# A nanobody on the helical face of MlaB

The surface covered by this nanobody lay mainly along two helices of MlaB, an ABC-type transporter component from Nocardioides. One helix carried several acidic side chains around an exposed phenylalanine, and a short loop and a partly hydrophobic stretch of the other helix lay alongside.

Target sequence: MNHPAPADSLRIHHTAPGDLRVTGGVYEQEDLERLDFEVTGATEGFTRNVSLDLSDIDFLPSLAVGTLIALARRAERDGVAVTLTARAGTLAHRVLSVVGVPVGEPAGGTGDLVG

Starting nanobody: QVQLVESGGGLVQAGDSLRLSCAASGRTSSRDIVGWFRQALGKEREFVAVILLSAGSTYYTDSVKGRFTISRDNAKNTVYLQMNSLKPEDTAVYYCARGRLSFGSKFNKEDAYDYWGQGTQVTVSS

In silico complex, binder last:
């Protein structure tokens, strides 16, 4: 039996080919499966680079970060980049930075901590 | 072991709608994906759409986006393909296929699917 998603559950928006924006949060195993499915689909069978904008995500637990890292590594095996981006000052930017995961700025920036 | 039976194909005119069904029997899993593929005469079989049964997430090939909708009824173990605004180029044998979502699957490729139905003909006349 499928468990219904919470009201603020994960949503993935396709803003352009290969460009994804995430809202909601990763709360359940079903959200992790959705994340894997949607990112993998956007690569078109690991033939197209994907940019995943996490700026507006509400909840990004360590298991979700691990899944995204693993997807990026999986894509690298086929020569495809899965790039994680988040605006500086957001939850996602801080989480990814603390863990040591490369995080870009949306629109091509590589923003980081202000020193 | 899973057996898949497609139904709902037929002859229609351009602009019409059809709904295809894919009923499954046997052992299934919440991690299953169900895809629709189609094969026009003299061409290779091509991906149309896929649904992740657990989450209901979907993905479509570009030529059908906005016209086709894949959906599921888990209680009936059935997946549907609603085809609206049909065009002559949609004419094909439509196959449903079922596989298990594995990490980083290429689910727009036939290799992702372990079980296949026998196909149902859709013919769209101009």
């Amino acid at each position: 039996m499928n468990h219904p998603a919470p009201a603020d559950s994960l949503r993935i928006h396709h803003t352009a080919p290969g460009d994804l924006r995430v809202t909601g949060g990763v709360y359940e195993q079903e959200d992790l499966e959705r994340l894997d499915f949607e990112v993998t689909g956007a690569t078109e069978g690991f033939t197209r680079n994907v940019s995943l904008d996490l700026s507006d995500i509400d909840f990004l637990p360590s298991l979700a970060v691990g899944t995204l890292i693993a997807l990026a590594r999986r894509a690298e095996r086929d020569g495809v980049a899965v790039t994680l981006t988040a605006r500086a000052g957001t939850l996602a930017h801080r989480v990814l930075s603390v863990v040591g995961v490369p995080v870009g700025e949306p629109a091509g920036g590589t923003g980081d901590l202000v020193g | 072991q899973v057996q898949l039976v497609e139904s709902g194909g037929g002859l229609v005119q351009a602009g019409d709608s059809l709904r295809l069904s894919c009923a499954a029997s046997g052992r299934t899993s919440s991690r299953d994906i169900v895809g629709w593929f189609r094969q026009a005469l003299g061409k290779e079989r091509e991906f149309v759409a896929v649904i992740l049964l657990s989450a209901g997430s979907t993905y479509y090939t570009d030529s059908v986006k906005g016209r086709f909708t894949i959906s599921r009824d888990n209680a009936k173990n059935t997946v549907y393909l609603q085809m609206n605004s049909l065009k002559p180029e949609d004419t094909a044998v439509y196959y449903c296929a079922r596989g298990r979502l594995s990490f980083g699957s290429k689910f727009n490729k036939e290799d992702a699917y372990d079980y296949w139905g026998q196909g149902t003909q859709v013919t769209v006349s101009s």

All structures and binding effects described here were computed, and none was measured. Numbering runs sequentially along each chain and follows no antibody scheme.

## Around the target's F37

At the start, the binder's I33, V50, L52, S57, Y59 and F107 gathered around target F37, while its R31 and S54 made polar contacts with target E33. CDR3 reached across to the second helix.

Trial 1 combined L52W in CDR2 with N108R in CDR3, and the design ranked far lower than the start. The leucine had rested against target E33 and F37, whereas the asparagine only grazed the target's loop. The variant had no reliable docked position. Crowding by tryptophan was a plausible cause, although the arginine could have contributed.

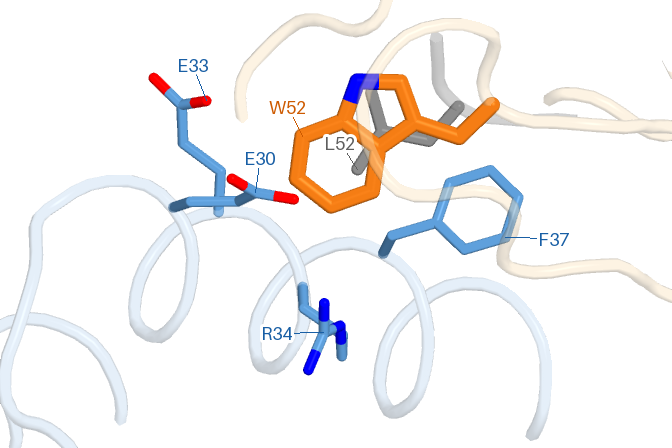
L52W beside target E30, E33, R34 and F37, with the old side chain in gray, the new one in orange and target residues in blue. In every panel, a dashed line is a polar contact in that particular model; the discussion ignores those that don't recur across predictions.

In trial 2, S57G in CDR2 left predicted binding essentially unchanged. Glycine gave up the serine's packing against target F37, and the binder's I33 lost that ring too. Polar contacts were reshuffled: binder R31 moved its salt bridge from target E33 to D36, and binder Y59 gained a hydrogen bond to target E44. Gains and losses may have balanced, and the starting design was kept.

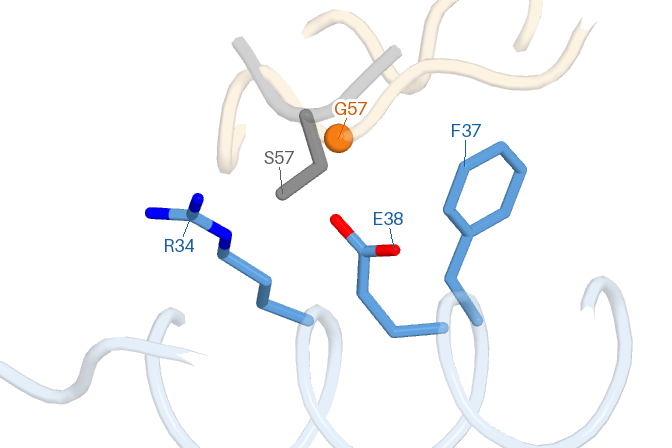
S57G with target R34, F37 and E38.

Trial 3 made two CDR3 changes, G104S and F107V, and predicted binding was much weaker. The glycine backbone had hydrogen-bonded to target D36, and the phenylalanine had lain over target F37, T40 and G41. The pair could no longer be placed with confidence. Valine may have been too short to cover that patch, but neither change was tested alone.

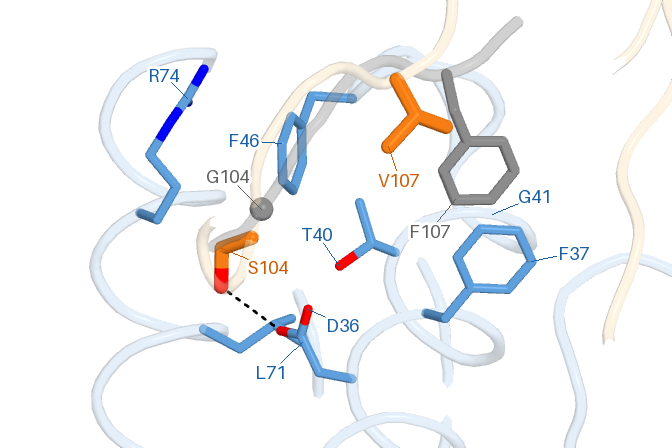
G104S and F107V near target D36, F37, T40 and G41.

With A55V in CDR2 and S102G in CDR3, trial 4 ranked higher. Valine sat against target E30 and R34 as alanine had, and position 102 remained at the fringe of target D36. A larger nonpolar group might have fitted the aliphatic stems of the two charged residues better, but the contacts did not show which change helped. Both were carried forward in the best design so far.

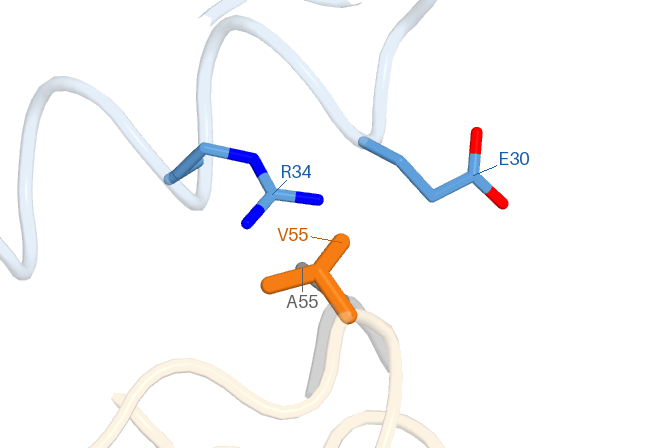
A55V with target E30 and R34.

Trial 5 paired L52F with T58I in CDR2 and ranked far below that design. The leucine had contacted target E33 and F37, the threonine had hardly reached F37, and the variant yielded no trustworthy complex. An aromatic ring at 52 again seemed a poor fit, though the accompanying change left room for doubt.

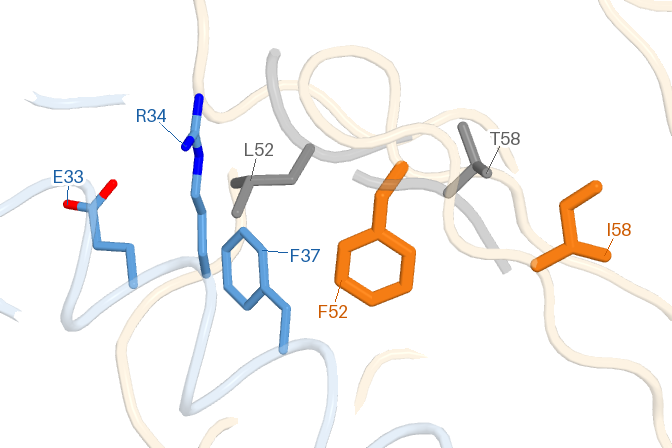
L52F and T58I near target E33, R34 and F37.

## The second helix and the acidic ridge

For G104I in trial 6, predicted binding was about the same. Isoleucine preserved the backbone hydrogen bond to target D36 and added packing against target F46, A70, L71 and R74, while the binder's F103 lost target L71. The neighbors may simply have traded contacts. The change was not kept, but the room for a side chain at 104 cast more suspicion on F107V in trial 3.

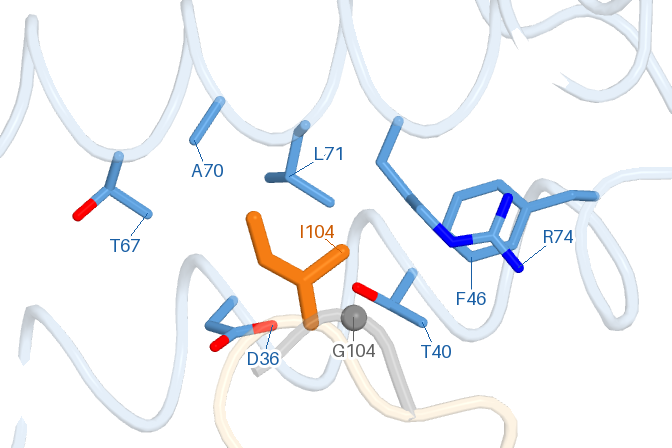
G104I among target D36, F46, A70, L71 and R74.

L52V, alone in trial 7, greatly reduced predicted binding. Valine still touched target F37 but no longer reached E33. Nearby, the binder's S54 and S57 lost hydrogen bonds to target E33 and E38, and its V55 came away from target R34. New contacts, including a salt bridge from binder D62 to target R48, evidently did not compensate. With the larger replacements also faring badly, leucine's particular length and shape seemed to seat CDR2 on the helix.

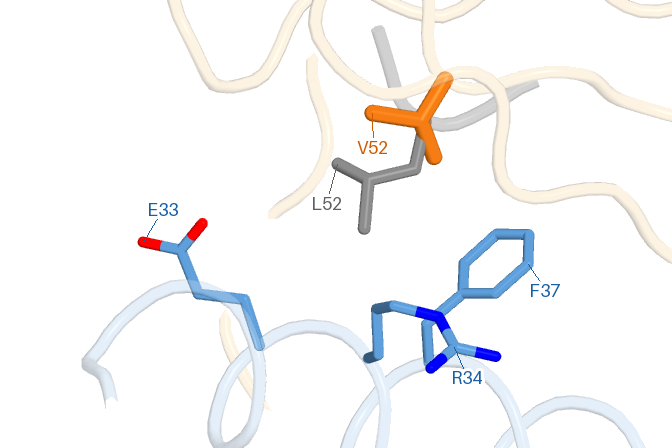
L52V with target E33, R34 and F37.

Trial 8 tested S54A in CDR2, and the design ranked lower. Serine had hydrogen-bonded to target E33, whereas alanine made no lasting contact. The binder's S30 picked up a hydrogen bond to E33 and its R31 a salt bridge to target D36, but its S57 lost the bond to target E38. A small hydroxyl donor apparently suited this spot beside the carboxylate.

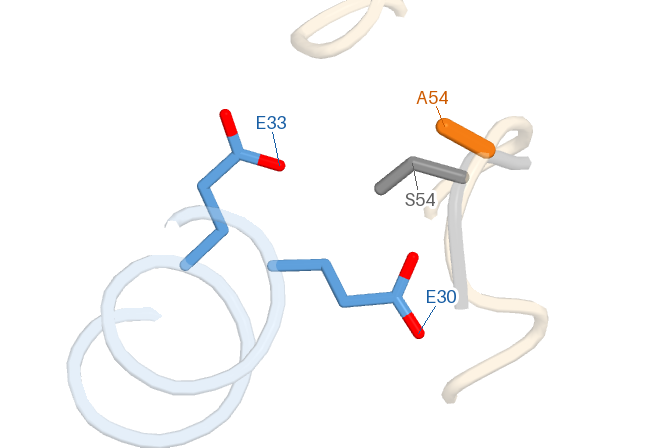
S54A near target E30 and E33.

Predicted binding improved in trial 9 with F103L in CDR3. Leucine lay against target A70 and L71, just as phenylalanine had, so the contacts offered no clear explanation. The smaller side chain perhaps settled more easily on this nonpolar patch. This became the best design so far.

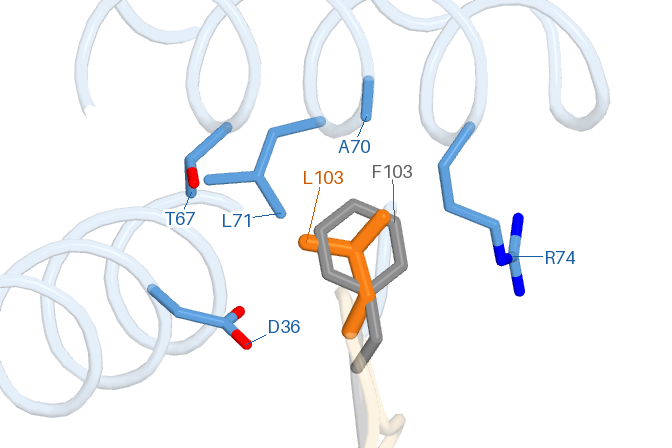
F103L with target T67, A70, L71 and R74.

## CDR2 and CDR3 along the helical face

Trial 10 introduced L52K and S54Y, and predicted binding fell sharply. Both the leucine's packing on target E33 and F37 and the serine's bond to E33 were at stake, and no dependable binding arrangement emerged. Lysine might look attractive beside a glutamate, but it put a charge next to target F37, while tyrosine added considerable bulk. Either could have been responsible.

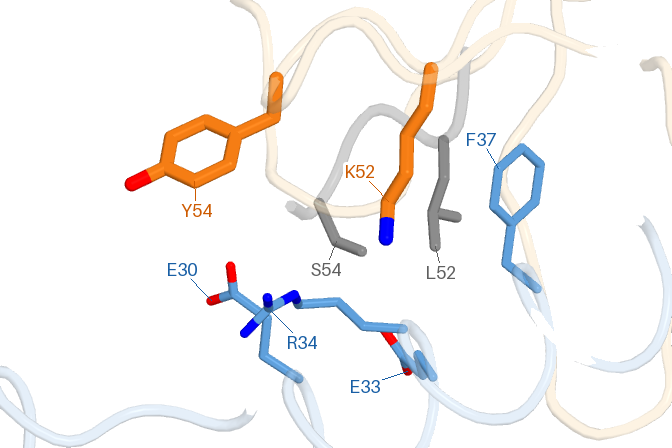
L52K and S54Y near target E30, E33, R34 and F37.

Trial 11 brought together S57E, Y59R, L103G and S105R, and ranked much lower. The new glutamate replaced serine's hydrogen bond to target R34 with a salt bridge, but also sat near the like-charged target E38. Arginine at 59 kept the tyrosine's packing and formed a salt bridge with E38, while position 105 stayed peripheral. Glycine at 103 abandoned target A70 and L71, and the backbone bond from binder G104 to target D36 disappeared. The new charge pairs probably could not offset the loosened CDR3, although the individual effects were not separated.

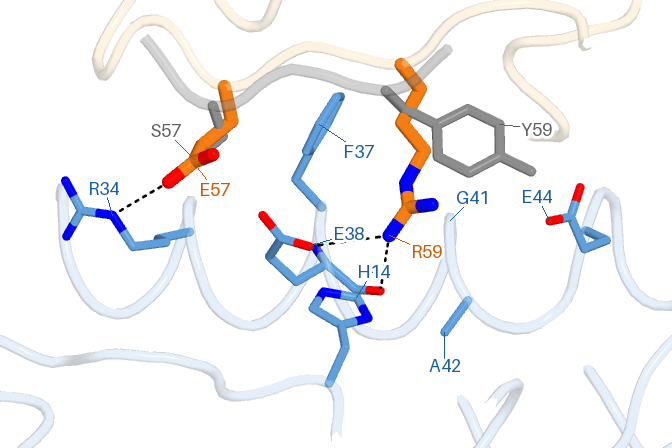
Y59R and S57E near target R34, F37, E38 and G41.

After R31T, V55S, S105G and F107T in trial 12, predicted binding was weaker. Threonine at 31 in CDR1 lost arginine's salt bridge to target E33, and serine at 55 retained target E30 but not R34. Threonine at 107 held on to target F37 but uncovered T40 and G41, and position 105 again made little contact. Every side chain had shrunk, so the cost may have been shared.

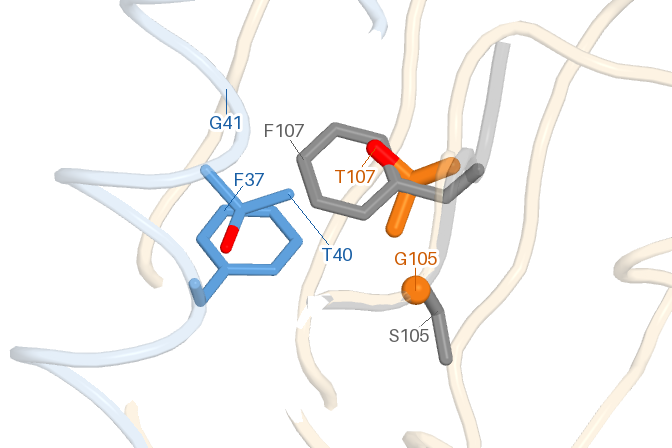
F107T and S105G with target F37, T40 and G41.

S54T and L103M reduced predicted binding in trial 13. Threonine maintained the hydrogen bond to target E33, and methionine still met target A70 and L71, but the binder's S57 lost its bond to target R34. An extra methyl group or a more flexible chain could have disturbed the fit, though the contacts did not distinguish these possibilities.

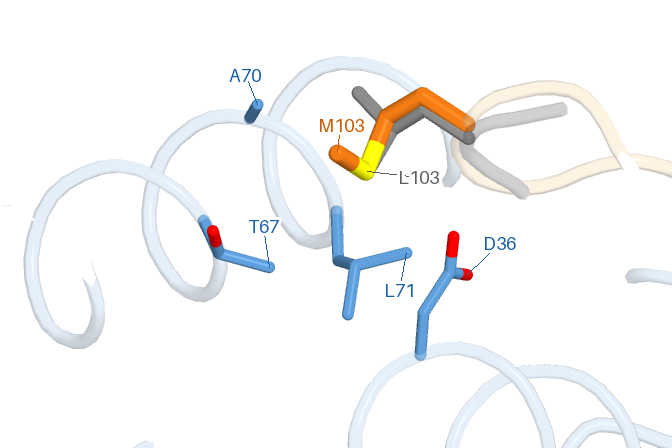
L103M with target D36, T67, A70 and L71.

Trial 14, S57Y alone, ranked far lower. Serine had tucked against target F37 and hydrogen-bonded to R34, and with tyrosine there the binder's position became uncertain. Since glycine had been tolerated, lack of room was the likeliest reason.

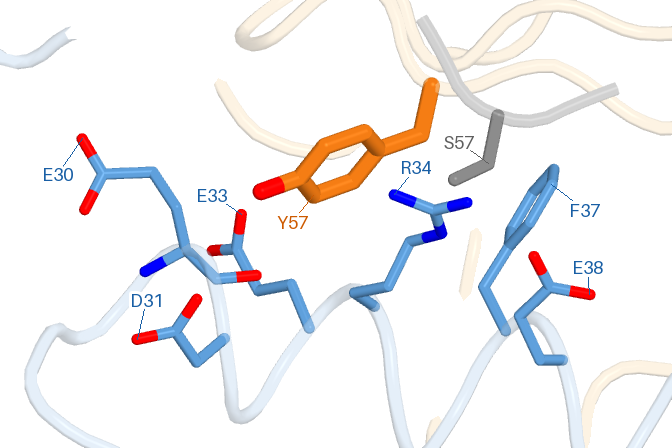
S57Y near target R34, F37 and E38.

In trial 15, G102L, L103F, G104Q and F107W together gave stronger predicted binding. The restored phenylalanine at 103 now lay against target L32, E33, D36 and T67, leaving A70 and L71 to the glutamine at 104. That glutamine also reached target R74, kept the backbone bond to D36 and added a side-chain hydrogen bond to it. Tryptophan covered target F37, T40 and G41 as phenylalanine had, and position 102 stayed marginal. The binder's S57 gained packing on target E38, while its Y59 lost F37. Positions 103 and 104 seemed to divide the surface between them, but no single change could be credited. All four were kept.

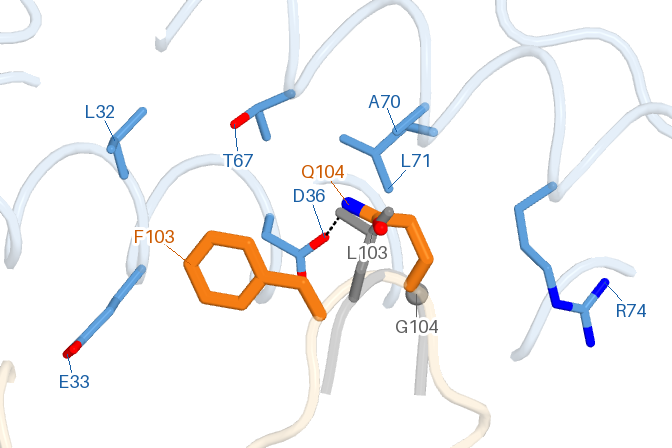
G104Q and L103F among target L32, E33, D36, T67, A70, L71 and R74.

## The interface as a whole

The design from trial 15 was the best overall, ranking far above the start with a confidently modelled interface. It differed from the start by A55V, S102L, G104Q and F107W.

Final nanobody: QVQLVESGGGLVQAGDSLRLSCAASGRTSSRDIVGWFRQALGKEREFVAVILLSVGSTYYTDSVKGRFTISRDNAKNTVYLQMNSLKPEDTAVYYCARGRLLFQSKWNKEDAYDYWGQGTQVTVSS

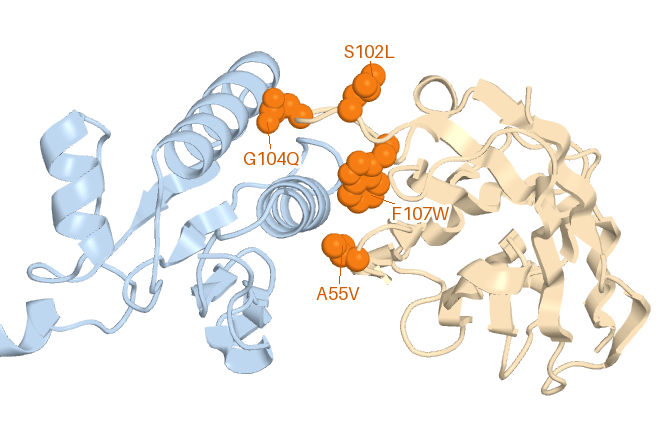
The final complex, with the target in pale blue, the binder in pale orange and side chains that differ from the start as orange spheres.

The predictions favored a close nonpolar fit around target F37, with leucine at binder position 52, a small residue at 57 and a large aromatic at 107 extending over target T40 and G41. Along the acidic ridge, they favored serine at 54 facing target E33. The best design also kept binder R31 paired with E33 and valine at 55 against target E30 and R34, though neither was tested alone.

In CDR3, the preferred designs had a hydrophobic residue at 103 and a backbone hydrogen bond from 104 to target D36. Leucine suited 103 beside glycine, while phenylalanine featured beside glutamine, with target A70 and L71 covered either way. The predictions argued against replacing L52, removing the hydroxyl at 54 or putting a bulky ring at 57. They also disfavored combinations that shrank 107 or gained salt bridges while giving up CDR3 packing.